Student: A lysine on a helix of the target, a DUF1330 domain-containing protein from Betaproteobacteria, meets both chains of this antibody Fv.

The target is: MAAYLVVDTLLDNPERYEQYKLRAKPLVEQYGGEYLARGGNMTLKETDLWTPSRLVLIRFPDAETANRFYDSAEYQEVLQISKKSARRTMIVLEGL

The starting design is: VH: QVQLQQSGPRLVRPSQTLSLTCAISGDSVSSSAYLWSWIRQSPSRGLEWLGRTLIQYGVYNDYAVSVKSRITVNPDTSRNQFTLQLNSVTPEDTALYYCARQNLLIAGSIFAYWGQGTLVTVSS VL: QSALTQPASVSGSPGQSITISCTGTSSFDIGDNPVTWYQQHPDKAPKVLLYYYDKRRSGVSSRFSGSKSGNTASLTISGLQAEDQADYHCSSLDDSDDVVFGGGTKLTVL

Folding the sequences together gives this model.
């Protein structure tokens, strides 16, 4: 069953976050992830629970693979760039 | 001192494969700090990024949509080089071809080091 | 059609200031993506002048400055000199990190 990495990002330092973006994309794709949306335009309908800032949607073959990507030493190193430049909510969401 | 030295044929017939090589000195094609790109330039289209390769946890390749169906970029760690193959060429592929290093460590995706350029003509 | 639009040519006299624009097309929003400016003399590869809108590469004259407002980045050359006569290119990244270039601007120093 496919799984989805869903990320909402509030950019504190867009210049620094650009380094994260460039380094993260190869790792996502090397783990079999596919970007379905990456900071695209949003039309907000309802925001009672939160107002998203920048949404990313990545499909992985399954939740185990998505978790292995996130927990990998390689990604954890790259992740430190995002922690210094943005605040994020990131979840692995199982698909149908 | 990083240097990029290009080689390959300057004349290619239509429908054939354009093949170029970029040899790297002063750096390693396997460095995870850089993406290694091919860029071409023509009077009608200006500068056009074609694709790139990176050796990180395996070989990563990424190609421009306009050429994605015809292009292959391959690193060669044993020779410290990377290659461009562009299949099924037409006269529209006539251009000055550059290899270039894309820095991942500096914001802005900077191409600071370029090969000398290779003018490739596609004609009968 | 490039994703970034530049004027085809600009001209100025020595000592003047000139500005070259780089504007996303209706289908391309620069957003927070970087913009890099290159100078290219005849028969030479492009050289980086500015990156991420306004940051100068080491060794680049302070006569070169940059800005971004909305969907337009700008390169300004003050105190124009004969050696500034060259082609100028902007580049950015799309949401897939594909590199996009402007069409280029030929600067003539009169």
């Amino acid at each position: 069953m496919a799984a989805y990495l869903v990320v909402d990002t509030l950019l504190d330092n867009p210049e620094r976050y650009e380094q994260y973006k460039l380094r993260a994309k190869p790792l996502v794709e090397q783990y079999g992830g596919e970007y379905l949306a990456r900071g695209g335009n949003m039309t907000l309908k309802e925001t009672d629970l939160w107002t998203p800032s920048r949404l990313v949607l990545i499909r992985f073959p399954d939740a185990e693979t998505a978790n292995r990507f996130y927990d990998s030493a390689e990604y954890q190193e790259v992740l430190q760039i995002s922690k210094k430049s943005a605040r994020r909510t990131m979840i692995v969401l199982e698909g149908l | 001192q990083v240097q990029l030295q290009q080689s390959g044929p300057r004349l290619v017939r239509p429908s054939q494969t354009l093949s170029l090589t970029c040899a790297i000195s002063g750096d390693s094609v396997s460095s995870s700090a850089y993406l290694w790109s091919w860029i071409r330039q023509s009077p009608s289209r200006g500068l056009e990024w074609l694709g790139r390769t990176l050796i990180q946890y395996g070989v990563y390749n990424d190609y421009a949509v306009s050429v994605k169906s015809r292009i292959t970029v391959n690193p060669d760690t044993s020779r410290n080089q990377f290659t461009l193959q562009l299949n099924s060429v037409t006269p529209e592929d006539t251009a000055l071809y550059y290899c270039a290093r894309q820095n991942l460590l500096i914001a802005g995706s900077i191409f600071a080091y370029w090969g000398q350029g290779t003018l490739v003509t596609v004609s009968s | 059609q490039s994703a970034l639009t530049q004027p085809a040519s600009v001209s100025g006299s020595p000592g003047q200031s000139i500005t070259i624009s780089c504007t996303g097309t209706s289908s391309f929003d620069i957003g927070d993506n970087p913009v890099t400016w290159y100078q290219q003399h005849p028969d030479k590869a492009p050289k980086v002048l500015l990156y991420y809108y306004d940051k100068r590469r080491s060794g680049v004259s302070s006569r070169f400055s940059g800005s971004k407002s909305g969907n337009t980045a700008s390169l300004t050359i003050s105190g124009l000199q004969a050696e500034d006569q060259a082609d100028y290119h902007c580049s950015s990244l799309d949401d897939s990190d594909d590199v996009v270039f402007g069409g280029g601007t030929k600067l003539t120093v009169l």

How should I read the comparisons?

Tutor: Every structure and outcome here is computed, and none comes from an experiment. Each candidate is compared with the template, the best design so far. Numbering runs sequentially along each chain, and residues without a chain label are the target's, like your lysine, Lys25.

Student: What does heavy-chain Y57I do? This CDR-H2 tyrosine rests against Leu27 and Glu74.

Tutor: It gives a far better predicted binder, which becomes the template. Isoleucine touches Tyr31 and Glu74, while neighbouring heavy-chain Gln56 gains packing and a hydrogen bond with Gln30. The smaller side chain may let the loop settle closer.

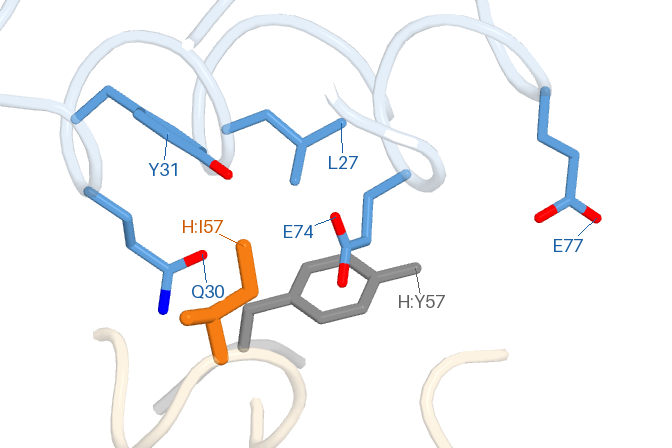
Heavy-chain Y57I, with the old side chain gray, the new one orange, and target Leu27, Gln30, Tyr31 and Glu74 blue. Here and below, any dashes link polar atoms that lie close in one sampled model; the description keeps to bonds found in a majority of the models.

Student: And heavy-chain Y60I/L104Y? The CDR-H2 tyrosine hydrogen-bonds to Lys25 and Glu29 and lies against Pro26, Glu29 and Gln30. The CDR-H3 leucine touches Leu22.

Tutor: This candidate is a far poorer predicted binder, with no reliable placement on the target. Isoleucine cannot make those hydrogen bonds, and tyrosine might crowd Leu22, but either mutation could be responsible.

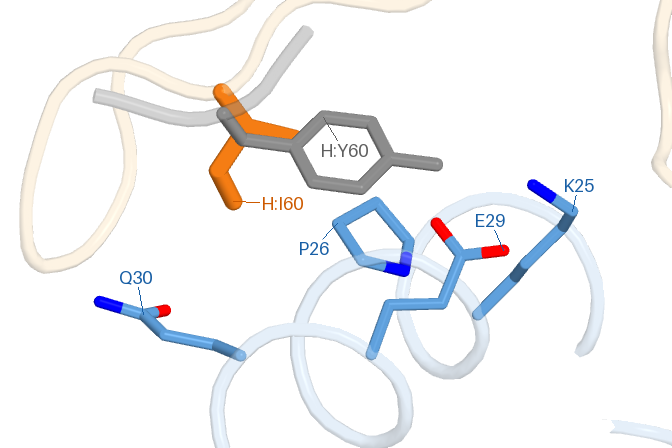
Heavy-chain Y60I beside target Lys25, Pro26, Glu29 and Gln30.

Student: What about heavy-chain L104F/light-chain Y52L? That leucine meets Leu22, and the CDR-L2 tyrosine leans on Glu15 and hydrogen-bonds to its backbone.

Tutor: The pair makes a much poorer predicted binder, and its contacts are uncertain. Phenylalanine may be too bulky, or the lost tyrosine may matter. The effects cannot be separated.

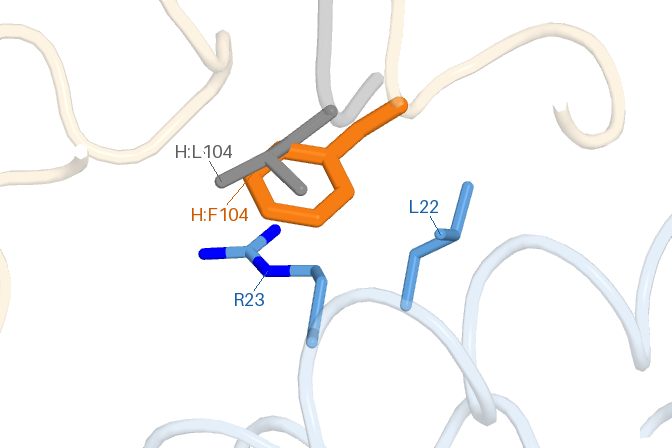
Heavy-chain L104F with target Leu22 and Arg23.

Student: Heavy-chain Gln56 contacts Leu27 and Gln30, hydrogen-bonding to the latter. How does Q56H fare?

Tutor: It is a far poorer predicted binder, and no dependable arrangement emerges. A rigid ring probably cannot reproduce the reach of glutamine's flexible amide.

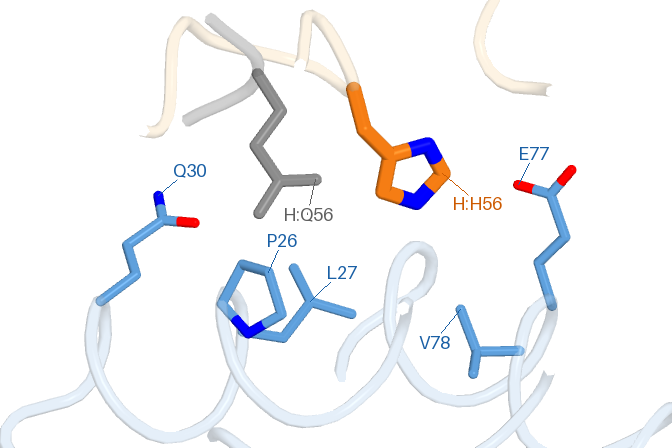
Heavy-chain Q56H near target Pro26, Leu27 and Gln30.

Student: Take heavy-chain G108S/light-chain Y52K. The CDR-H3 glycine grazes Leu22, and the tyrosine has its packing and hydrogen bond at Glu15. What happens?

Tutor: The result is a much poorer predicted binder that cannot be placed with confidence. Lysine might seem suited to a glutamate, but it sacrifices the ring, and serine could strain the other loop. Neither explanation is isolated.

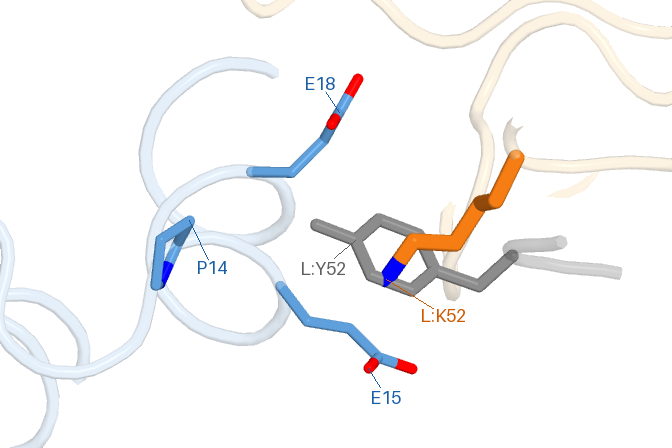
Light-chain Y52K with target Pro14, Glu15 and Glu18.

Student: Heavy-chain Ser109, in CDR-H3, has no consistent target contact. What comes of S109G?

Tutor: A better predicted binder, and the new template. Glycine only brushes Leu22. Light-chain Asp32 loses contact with Pro14, and light-chain Asp97 no longer sits near the similarly charged Glu18. Extra backbone freedom may allow a shift that eases repulsion.

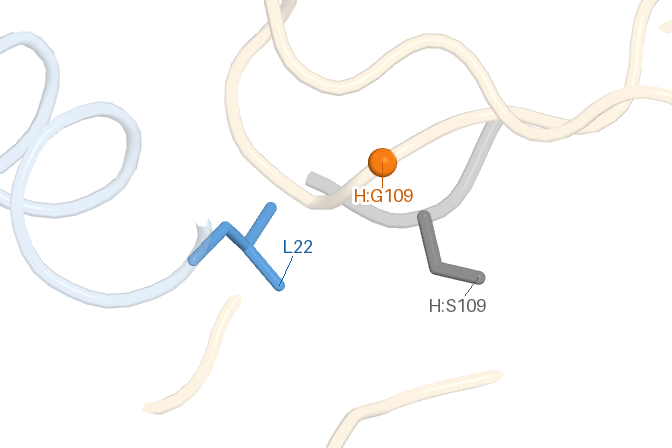
Heavy-chain S109G beside target Leu22.

Student: What about heavy-chain Y60E, replacing the tyrosine that bonds to Lys25 and Glu29 and covers Pro26 and Gln30?

Tutor: That candidate is a far poorer predicted binder, without a trustworthy docked structure. Glutamate could in principle pair with Lys25, but it probably loses the ring's packing and repels Glu29.

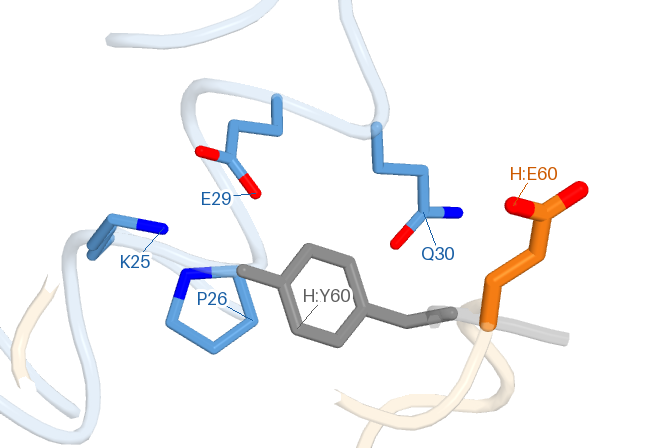
Heavy-chain Y60E among target Lys25, Pro26, Glu29 and Gln30.

Student: And heavy-chain Q56D, at the glutamine touching Leu27 and bonding to Gln30?

Tutor: Aspartate yields a much poorer predicted binder whose position is unresolved. It is shorter and cannot donate a side-chain hydrogen bond. Together with histidine, it suggests that both glutamine's length and its amide matter.

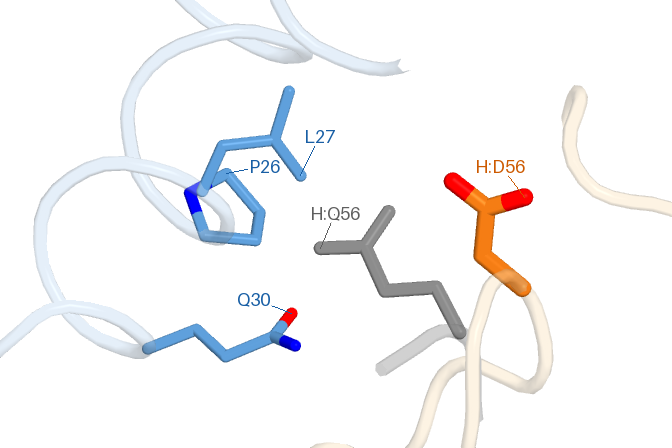
Heavy-chain Q56D near target Pro26, Leu27 and Gln30.

Student: Light-chain Asp97, in CDR-L3, lies against Leu22 and Lys25 and forms a salt bridge with Arg38. What does D97T do?

Tutor: It makes a poorer predicted binder. Threonine keeps the packing but loses the salt bridge, and heavy-chain Tyr60 loses its hydrogen bond to Lys25. The negative charge seems useful here.

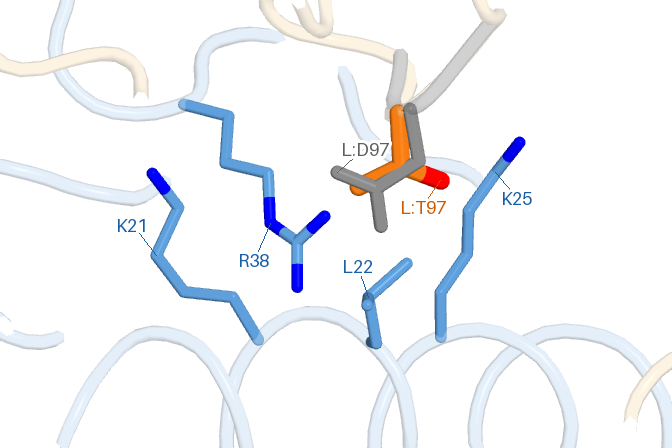
Light-chain D97T with target Lys21, Leu22, Lys25 and Arg38.

Student: How about heavy-chain L35Y/light-chain D95Q? The CDR-H1 leucine makes no lasting contact, while the CDR-L3 aspartate hydrogen-bonds to Arg38 through its own backbone.

Tutor: This is a better predicted binder, so both mutations join the template. Tyrosine lightly touches Leu22 and Pro26, glutamine keeps the backbone bond, and heavy-chain Ala107 gains contact with Glu18. The ring may fill spare space, but neither mutation can take sole credit.

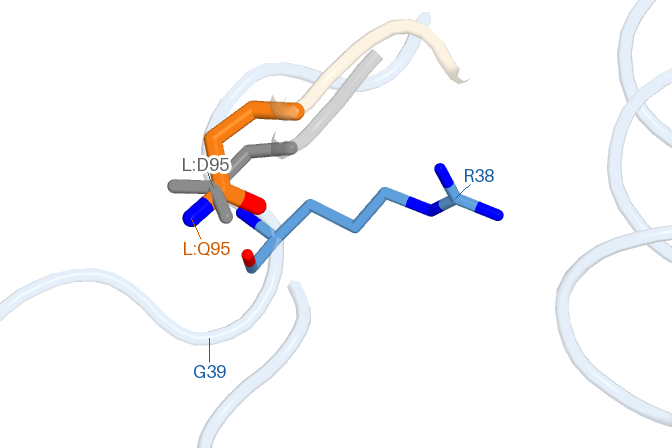
Light-chain D95Q beside target Arg38 and Gly39.

Student: In this template, light-chain Tyr52 simply rests on Glu15. What follows from Y52E?

Tutor: A far poorer predicted binder. The new glutamate sits close to Glu15, heavy-chain Ala107 loses contact with that residue, and light-chain Leu93 leaves Leu22. Repulsion between the acids probably disturbs the surrounding interface.

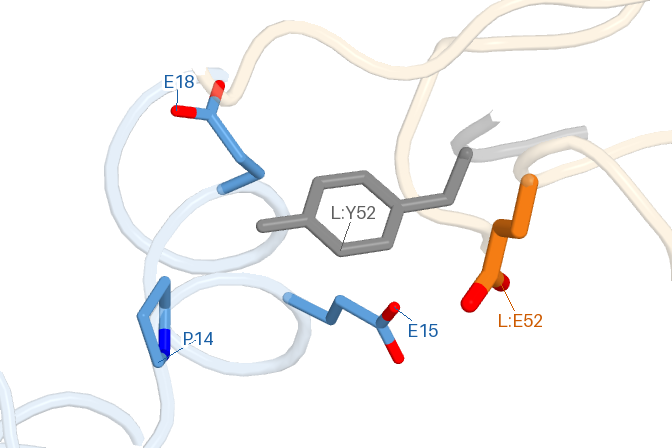
Light-chain Y52E near target Pro14, Glu15 and Glu18.

Student: And heavy-chain Y35V/light-chain Q95Y? The tyrosine skims Leu22 and Pro26, and the glutamine's backbone bonds to Arg38.

Tutor: Together they give a much poorer predicted binder. Valine makes no regular contact, while the backbone bond survives. Losing one ring or accommodating the other could be costly, though these small contact changes hardly explain so large a drop.

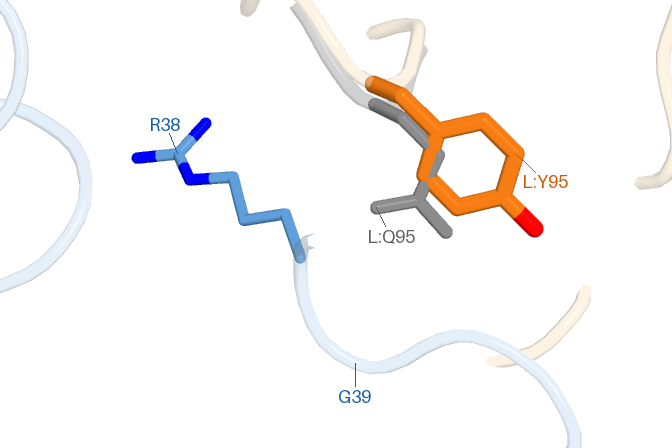
Light-chain Q95Y beside target Arg38 and Gly39.

Student: Light-chain Asp29, in CDR-L1, has no stable contact with the target. What about D29N?

Tutor: It is a comparable predicted binder, and the template stays. Asparagine also remains clear of the target, so this charge seems to matter little.

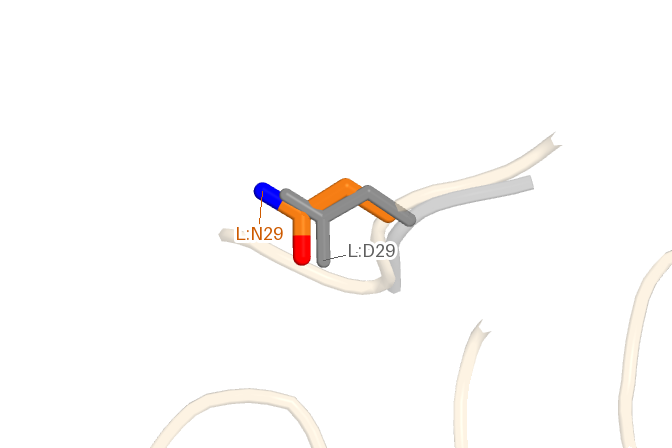
Light-chain D29N, with no target residue close enough to draw.

Student: How does light-chain R57P compare? This CDR-L2 arginine has no regular target partner.

Tutor: As a predicted binder it is about the same, so the mutation is not kept. Proline finds no partner either, and is presumably tolerated this far from the interface.

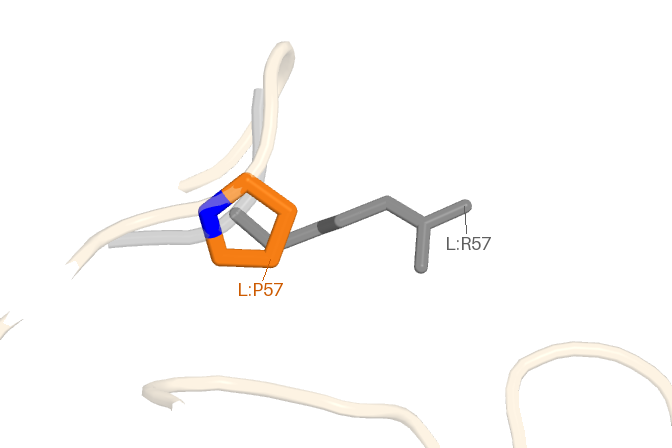
Light-chain R57P, with no target residue within drawing range.

Student: What of light-chain D97Y, at the aspartate that touches Leu22 and Lys25 and pairs with Arg38?

Tutor: The candidate is a poorer predicted binder. Tyrosine hydrogen-bonds to Lys21 and spreads across Lys21, Leu22, Lys25 and Arg38, but the salt bridge is gone. As with threonine, packing apparently cannot replace the charge.

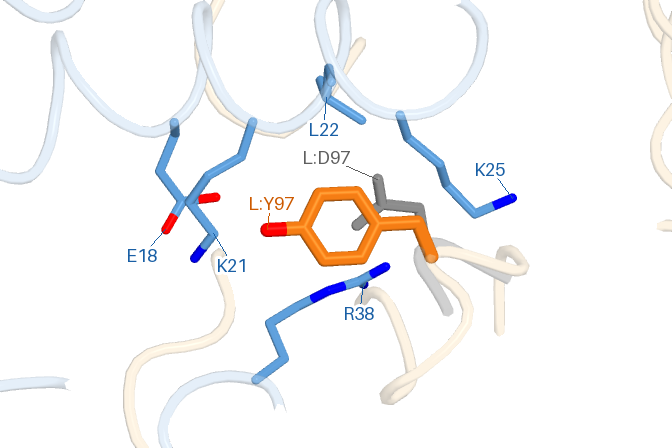
Light-chain D97Y among target Lys21, Leu22, Lys25 and Arg38.

Student: Which design comes out best overall?

Tutor: The one carrying heavy-chain L35Y/Y57I/S109G and light-chain D95Q. It is a far better predicted binder than the start, with a confidently modelled interface.

Its sequence is: VH: QVQLQQSGPRLVRPSQTLSLTCAISGDSVSSSAYYWSWIRQSPSRGLEWLGRTLIQIGVYNDYAVSVKSRITVNPDTSRNQFTLQLNSVTPEDTALYYCARQNLLIAGGIFAYWGQGTLVTVSS VL: QSALTQPASVSGSPGQSITISCTGTSSFDIGDNPVTWYQQHPDKAPKVLLYYYDKRRSGVSSRFSGSKSGNTASLTISGLQAEDQADYHCSSLDQSDDVVFGGGTKLTVL

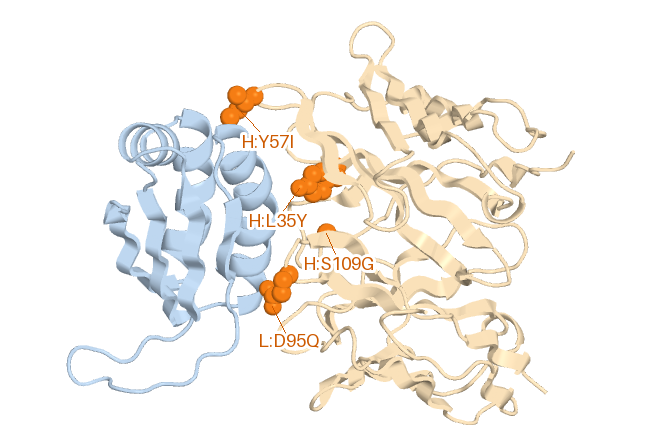
The final complex, with the target pale blue, the binder pale orange, and side chains that differ from the start as orange spheres.

Student: So what does this target want from a binder?

Tutor: The predictions favor a close fit along its helices. In heavy-chain CDR-H2, that means glutamine at 56 for Gln30, a compact hydrophobic isoleucine at 57 against Leu27, Tyr31 and Glu74, and tyrosine at 60 spanning Lys25 and Glu29. They also favor flexible heavy-chain Gly109. Heavy-chain Leu104 against Leu22, heavy-chain Tyr35 and light-chain Gln95 look worth keeping, though that evidence comes only from paired mutations.

Around this packing, the modelled charges are complementary: heavy-chain Asp62 meets Lys25, light-chain Lys55 meets Glu15, and light-chain Asp97 meets Arg38. Light-chain Tyr52 supplies a neutral ring against Glu15. The predictions argue against acids at heavy-chain 56 and 60 or light-chain 52, against histidine at heavy-chain 56, and against trading the Arg38 salt bridge for more packing.